# Antibody variants against a Comamonadaceae helix-turn-helix regulator

A tryptophan set in a helix marks the binding site on this helix-turn-helix transcriptional regulator from Comamonadaceae. The site also takes in a highly charged helix and the C-terminal tail.

Target sequence: MQLNRTKPEAPVYIQGPRLRQRWGISNSTFYEKLKAGVIPAPEYPFGPSKPYWRMEAIERFEDASKVGA

Starting antibody Fv: VH: QVQLVQSGAEVKKPGASVKVSCKASGYTDTNYTDHWVRQAPGQGLEWMGRIIAILDSTKYAPRLQDRVTMTRDTSTSTVYMELSSLRSEDTAVYYCAREVDKEHYYWGQGTTVTVSS VL: DVVMTQSPLSLPVTLGQPASISCKSSQSLLSYIGKNRLNWFQQRPGQSPRRLIYEASNRSSGVPDRFSGSGSGTDFTLKISRVEAEDVGVYYCMQYRQAPYTFGQGTRLEIK

The predicted pose of the binder on its target:
Amino acid sequence: MQLNRTKPEAPVYIQGPRLRQRWGISNSTFYEKLKAGVIPAPEYPFGPSKPYWRMEAIERFEDASKVGA
Amino acid sequence: QVQLVQSGAEVKKPGASVKVSCKASGYTDTNYTDHWVRQAPGQGLEWMGRIIAILDSTKYAPRLQDRVTMTRDTSTSTVYMELSSLRSEDTAVYYCAREVDKEHYYWGQGTTVTVSS
Amino acid sequence: DVVMTQSPLSLPVTLGQPASISCKSSQSLLSYIGKNRLNWFQQRPGQSPRRLIYEASNRSSGVPDRFSGSGSGTDFTLKISRVEAEDVGVYYCMQYRQAPYTFGQGTRLEIK
């Protein structure tokens, strides 16, 4: 029996508008929280003008945001 | 060690509004999620909405979206749920609940709201 | 909306015997980080609900180990290995994969 290593799956991304809709927050609130370091930083897999967020990072953030310090 | 204490029972007429409070004690962190859940007599649980404190994120159940408002007062560690345009079918026990971490999920004692003419 | 369907709705059990409650969702509850977003709650007569299980299989703090949850995707089970008198009440599953969060109809557990 050969042990197969699972290759990393391609990341699943979400863009800003859908992420704001997911949380039900305004554009101004979203960028305020991003600037303050509350929301995870975006990535730029398709160039510096198009921010994307990994869904894994978003979901880990959502788990942590329910936890006190 | 966290305790959620809700305001007392309310009797309302159709068309009125009710505002239920939920005061948290024993918890000083600002990272939590509050839910409101109601239960009509002899019925199951219905989720009404939630607030994620660190994001100021509020979501409501679509059935109630045009009548419900949930707010926080951080100075008093109190969260509020206000339901307007009350109907007889809004008669229920209203619960607040707070998620603090994965292992801890606290519930208030419930607030009975009775809507009758 | 994600529909949660419980069975049975009424569950009479002899003290000391096992009990099993099914919960099925109309959509997968599996998250992108591999977690099933399902809670189980217990509501004893006249009391507020209490969370028993989170992420389908993890016991909340203070929950006895006779309670266990299992399942993935759309099919979930809550088991009580040996029913005690204090277990009388209504049991609800709830999905929290997407808003609006939704509960099953409840399963009333009674001692026969």

The structures and binding changes described here are computational predictions, not experimental observations. Numbering runs sequentially along each chain. Antibody residues are marked heavy or light, and unmarked residues belong to the target.

At the start, heavy CDR-H2 lies against W23, V38, I39 and F61. Light CDR-L1 meets the charged helix around E59 and D63, while heavy CDR-H1 and CDR-H3 reach the tail, which runs from K66 to A69. Each mutant is built on and compared with the baseline, the best design up to that point.

## 1. Heavy V100Y

Heavy V100Y leaves predicted affinity about the same. The CDR-H3 valine only grazes K66, V67 and G68, and tyrosine grazes K66 alone, while heavy D101 slips off V67. The larger ring finds no surface to settle against.

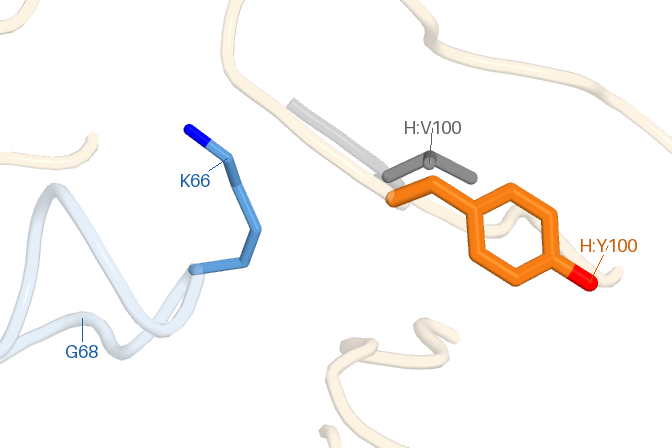
Heavy V100Y near K66 and G68, with the old side chain gray, the new one orange and target residues blue. Throughout, dashed lines are the polar contacts of just the one model drawn; only those that persist from model to model count as bonds in the text.

## 2. Heavy S57V

With heavy S57V, the modelled interaction gets weaker. The CDR-H2 serine rests against W23 and hydrogen-bonds to its backbone. Valine leans on I25 instead, and the salt bridge from heavy D56 to K33 disappears. A branched side chain may be too bulky this close to the target backbone.

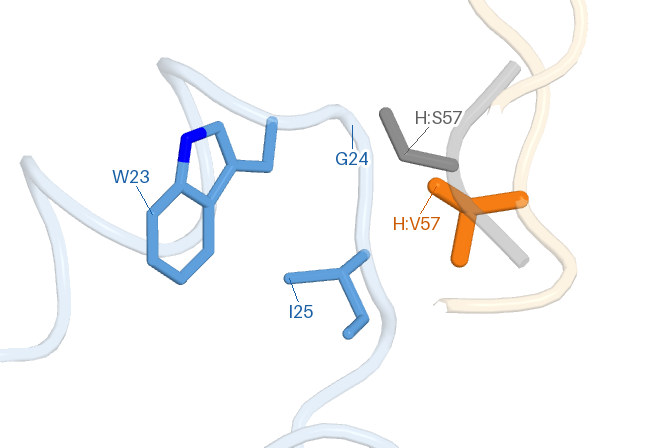
Heavy S57V with target W23, G24 and I25.

## 3. Heavy I54V

The heavy I54V mutant is predicted to bind much like the baseline. Shortening this CDR-H2 side chain gives up contact with V38 but preserves the hydrogen bond from its backbone to K33. The extra methyl group of isoleucine appears dispensable.

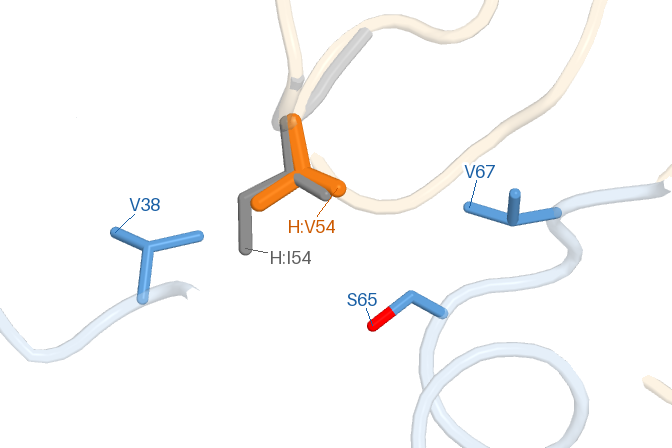
Heavy I54V beside target V38, S65 and V67.

## 4. Heavy D56S

Heavy D56S is expected to have little effect on affinity. The CDR-H2 aspartate forms a salt bridge with K33, whereas serine merely brushes I25 and K33. The charge pair may contribute little, as is common where water competes for both partners.

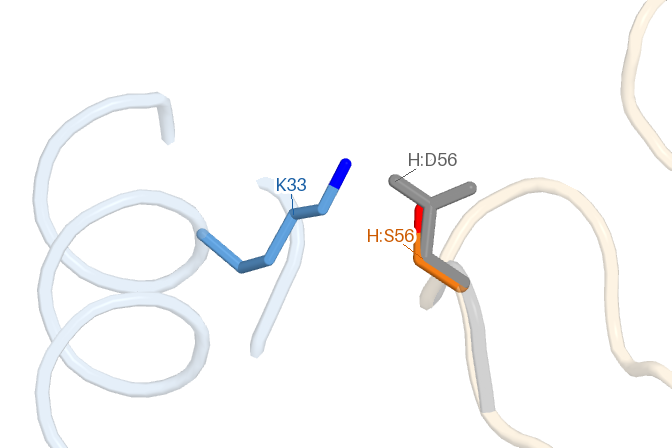
Heavy D56S and target K33.

## 5. Light Y32R

The modelled interaction holds steady with light Y32R. Arginine keeps the CDR-L1 tyrosine's contacts with V12, M55 and E59, including the backbone hydrogen bond, and adds contact with E56 and a salt bridge to E59. Positive charge suits this acidic patch, but losses elsewhere, including light I33 against E56, may offset the gain.

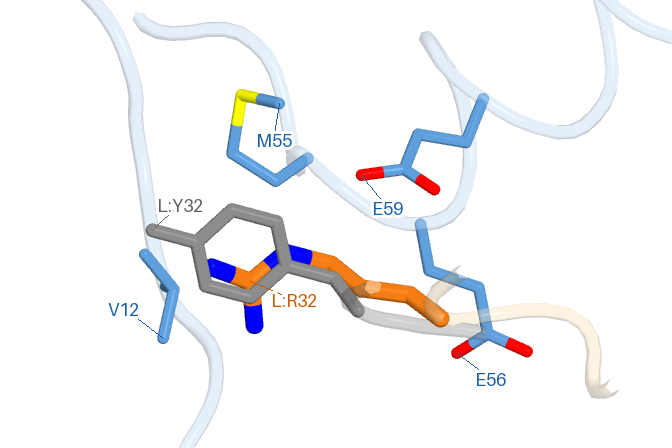
Light Y32R among target V12, M55, E56 and E59.

## 6. Heavy Y27D

Heavy Y27D makes no clear difference to predicted binding. The CDR-H1 tyrosine just skims V67, and aspartate has no lasting contact, suggesting a peripheral position. New hydrogen bonds from heavy T33 and light Y101 to the tail bring no evident benefit.

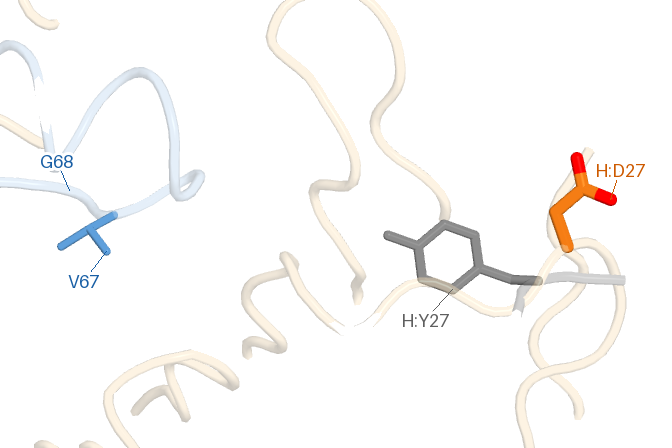
Heavy Y27D with target V67 and G68.

## 7. Heavy S57G

The heavy S57G mutant is predicted to bind more tightly and becomes the baseline. Glycine gives up serine's hydrogen bond and packing at W23, making only glancing contact with W23, G24 and I25. However, heavy R50 now hydrogen-bonds to the backbones of R22 and W23, and heavy T33 to that of K66. The heavy D56 salt bridge is lost.

Removing the side chain plausibly gives CDR-H2 the room or flexibility to seat its other residues better. That would also fit the result with the bulkier valine.

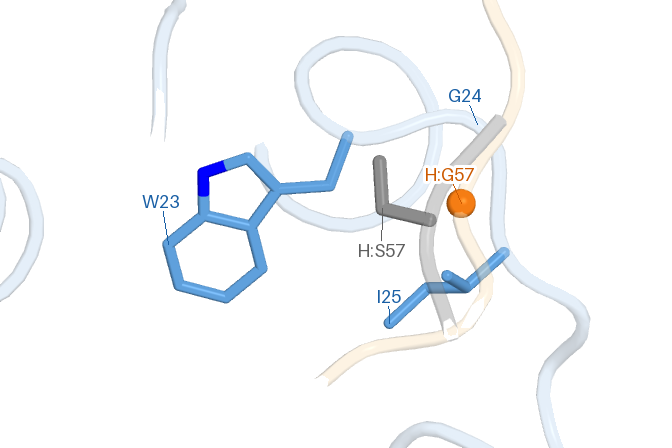
Heavy S57G beside target W23, G24 and I25.

## 8. Heavy V100I

Predicted affinity stays level with heavy V100I. Valine and isoleucine both make only passing contact with K66. As with tyrosine, extra bulk at this CDR-H3 position adds no useful packing.

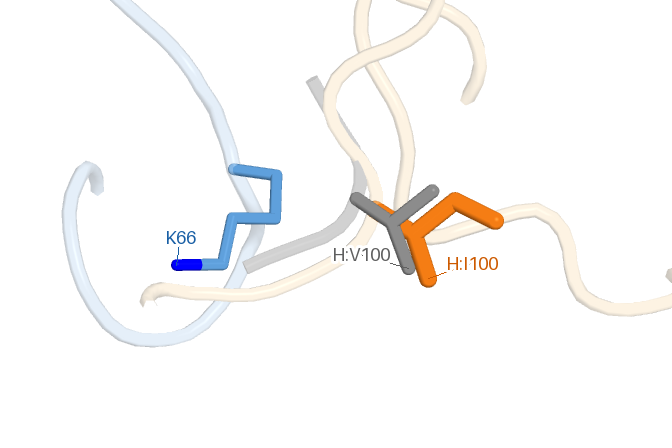
Heavy V100I near target K66.

## 9. Heavy E99R

Heavy E99R leaves the modelled interaction about as strong as before. The CDR-H3 glutamate, paired with K66 in the starting design, hardly reaches it in this baseline. Arginine contacts A69, but heavy R50 and light Y101 lose their hydrogen bonds to that residue's backbone, so the exchange may simply balance out.

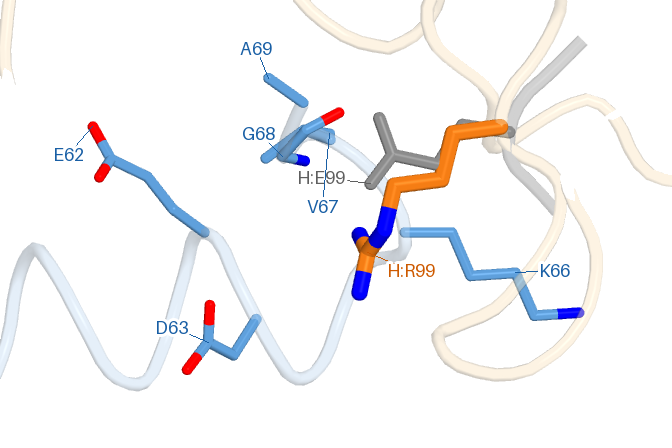
Heavy E99R with target E62, D63 and K66 through A69.

## 10. Light I33F

Little change in affinity is expected from light I33F. The CDR-L1 isoleucine lies across E56, E59 and R60, with its backbone hydrogen-bonded to E59. Phenylalanine retains only the packing against E59 and R60. Light Y32 picks up E56, which may compensate.

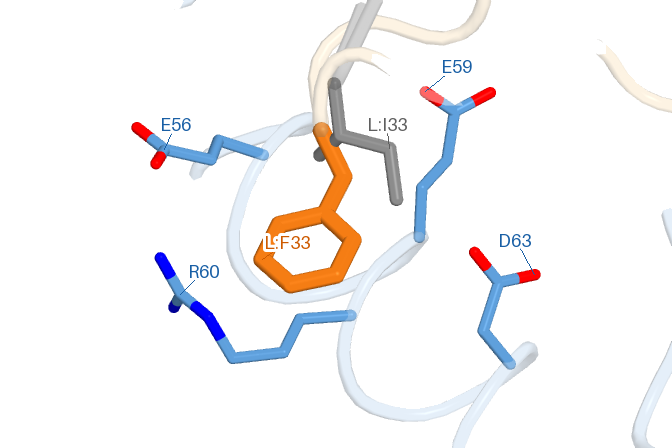
Light I33F alongside target E56, E59, R60 and D63.

## 11. Heavy N31E

The heavy N31E swap is neutral for predicted binding. Asparagine and glutamate both rest against S65, and the charge added to CDR-H1 forms no salt bridge with neighbouring K66.

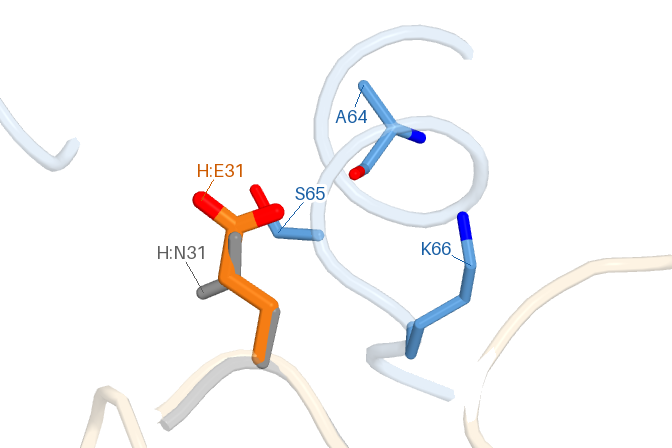
Heavy N31E near target A64, S65 and K66.

## 12. Heavy L55R

Heavy L55R is expected to reduce affinity sharply. In the baseline, this CDR-H2 leucine nestles among W23, K33, I39, F61 and V67. Arginine loses I39 and F61 while gaining I25. Its neighbours let go too: heavy R50 and heavy I52 lose their contacts with W23, and heavy I54 its hydrogen bond to K33.

The likely cause is that a long, charged side chain cannot occupy this largely hydrophobic patch as leucine does, and so unsettles the surrounding loop.

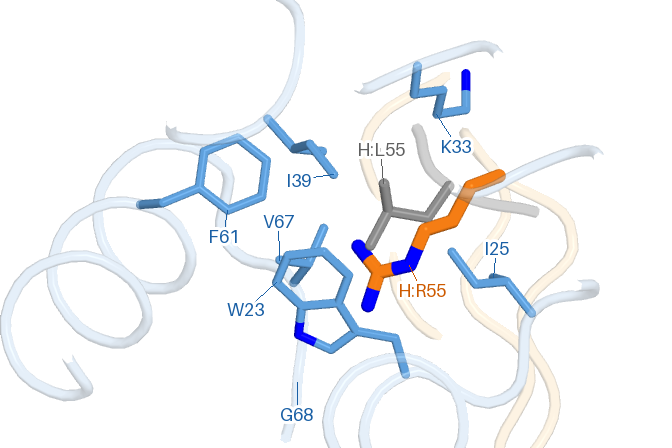
Heavy L55R among target W23, I25, K33, I39, F61, V67 and G68.

## 13. Heavy E99Y

The modelled interaction gets stronger with heavy E99Y, and the swap joins the baseline. Where glutamate scarcely meets K66, tyrosine lies along K66, V67, G68 and A69. Heavy T33 and heavy H35 gain hydrogen bonds to the G68 backbone, and heavy H35 also contacts A69, although heavy R50 loses its bond there.

The broad ring seems to give the tail a surface to lie on, presenting its backbone to nearby polar groups. Arginine at this position packs only against A69, which may explain the difference.

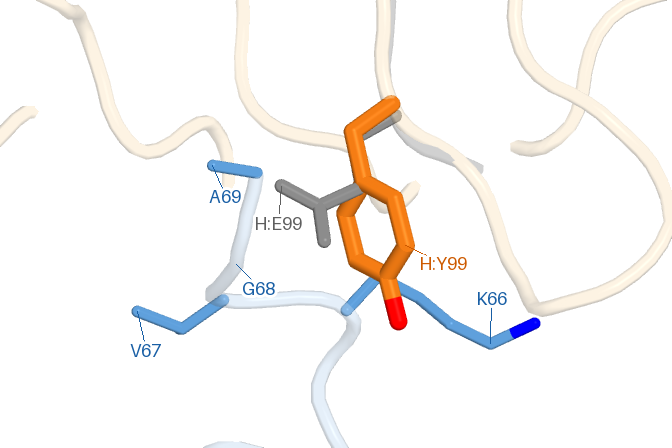
Heavy E99Y with target K66, V67, G68 and A69.

## 14. Heavy N31S

The heavy N31S mutant is predicted to bind about as well as the new baseline. Asparagine now sits against K66. Serine keeps that contact and adds a hydrogen bond to the S65 backbone, which perhaps only replaces one made with water.

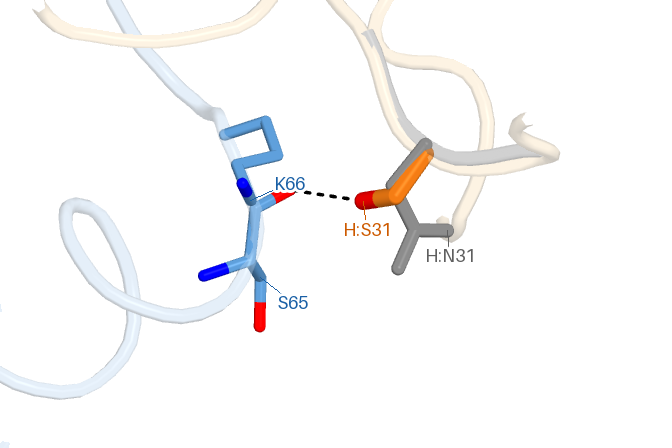
Heavy N31S beside target S65 and K66.

## 15. Heavy N31Y

With heavy N31Y, expected affinity is essentially unchanged. Tyrosine covers S65 as well as K66, but heavy I54 leaves V38 and S65, and heavy D101 trades its K66 salt bridge for simple packing. The ring appears to redistribute contacts without a net gain.

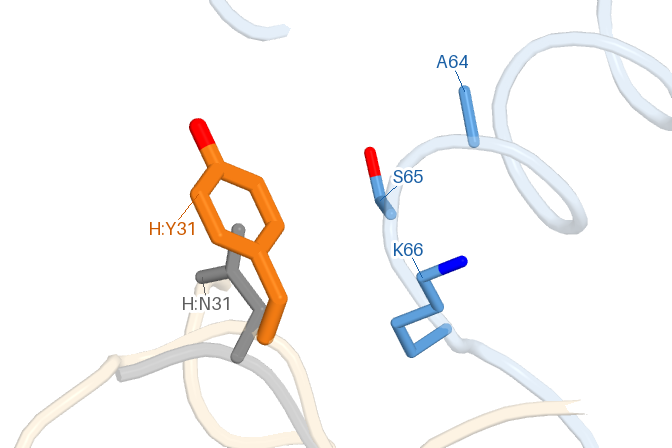
Heavy N31Y with target A64, S65 and K66.

## 16. Light N39M

The light N39M mutant is predicted to bind more weakly. The CDR-L1 asparagine hydrogen-bonds to the backbone of A69, the target's last residue, whereas methionine only presses against it. Heavy Y99 loses V67 and G68, and heavy R50 its bond to W23, though heavy H35 and heavy Y105 gain bonds to A69. A compact polar side chain here probably helps hold the tail in position.

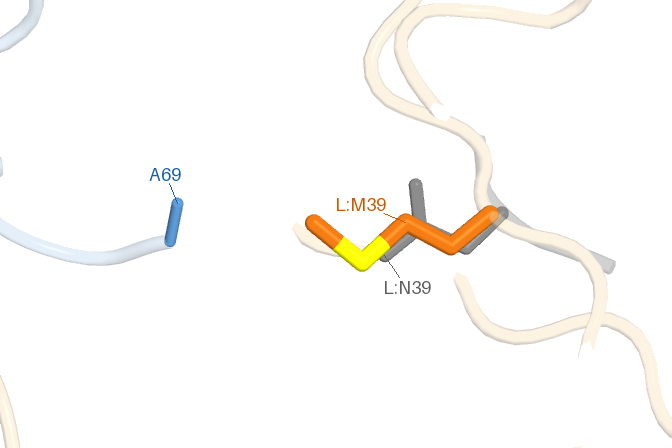
Light N39M next to target A69.

## 17. Light N36Q

Light N36Q has no appreciable effect on the modelled interaction. Neither asparagine nor the longer glutamate makes sustained contact with the target from this CDR-L1 position.

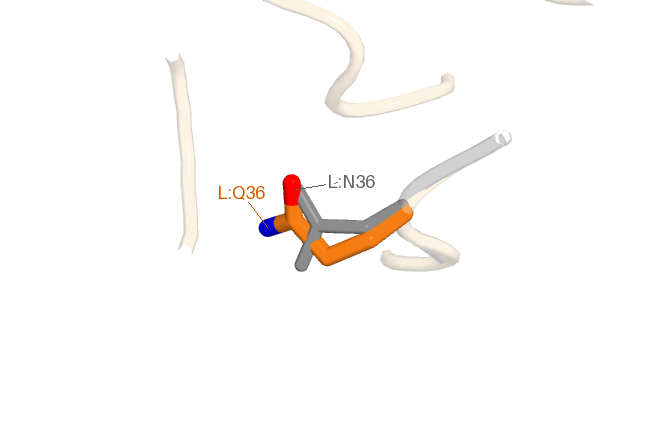
Light N36Q, with no target residue close enough to be drawn.

## The best design and what the target wants

The best design of the series carries heavy S57G/E99Y and is predicted to bind far more tightly than the start. Its interface is modelled with confidence.

Final sequence: VH: QVQLVQSGAEVKKPGASVKVSCKASGYTDTNYTDHWVRQAPGQGLEWMGRIIAILDGTKYAPRLQDRVTMTRDTSTSTVYMELSSLRSEDTAVYYCARYVDKEHYYWGQGTTVTVSS VL: DVVMTQSPLSLPVTLGQPASISCKSSQSLLSYIGKNRLNWFQQRPGQSPRRLIYEASNRSSGVPDRFSGSGSGTDFTLKISRVEAEDVGVYYCMQYRQAPYTFGQGTRLEIK

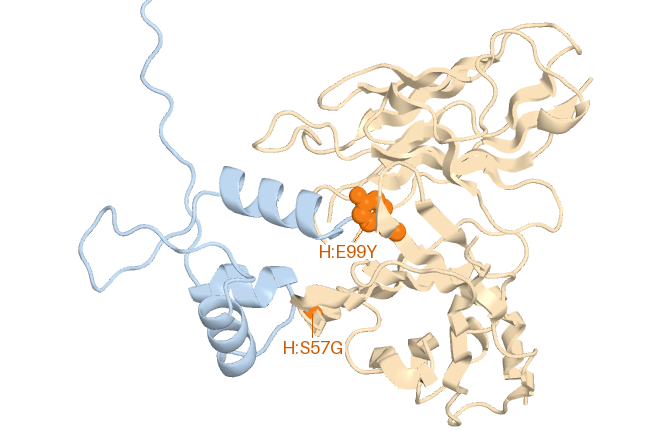
The whole final complex, with the target pale blue, the antibody pale orange and side chains that differ from the start as orange spheres.

Around W23, the predictions favor a hydrophobic leucine at heavy 55, reaching I39 and F61, and glycine at heavy 57, with heavy R50 bonding to the target backbone. Along the tail, they favor tyrosine at heavy 99, supported by hydrogen bonds from heavy T33, heavy H35 and light N39.

On the charged helix, light Y32 and light I33 supply packing, light R97 pairs with E59, and light K35 and light R37 pair with D63. No swap tests those charge pairs directly. Heavy positions 27, 31, 54, 56 and 100 and light positions 32, 33 and 36 tolerate the swaps tried, without predicted gain.

The predictions argue against arginine at heavy 55 above all, and also against a branched side chain at heavy 57 or a nonpolar replacement at light 39. An added salt bridge or hydrogen bond is a poor guide by itself here: both favored swaps come with neighbouring residues making new bonds to the target's backbone.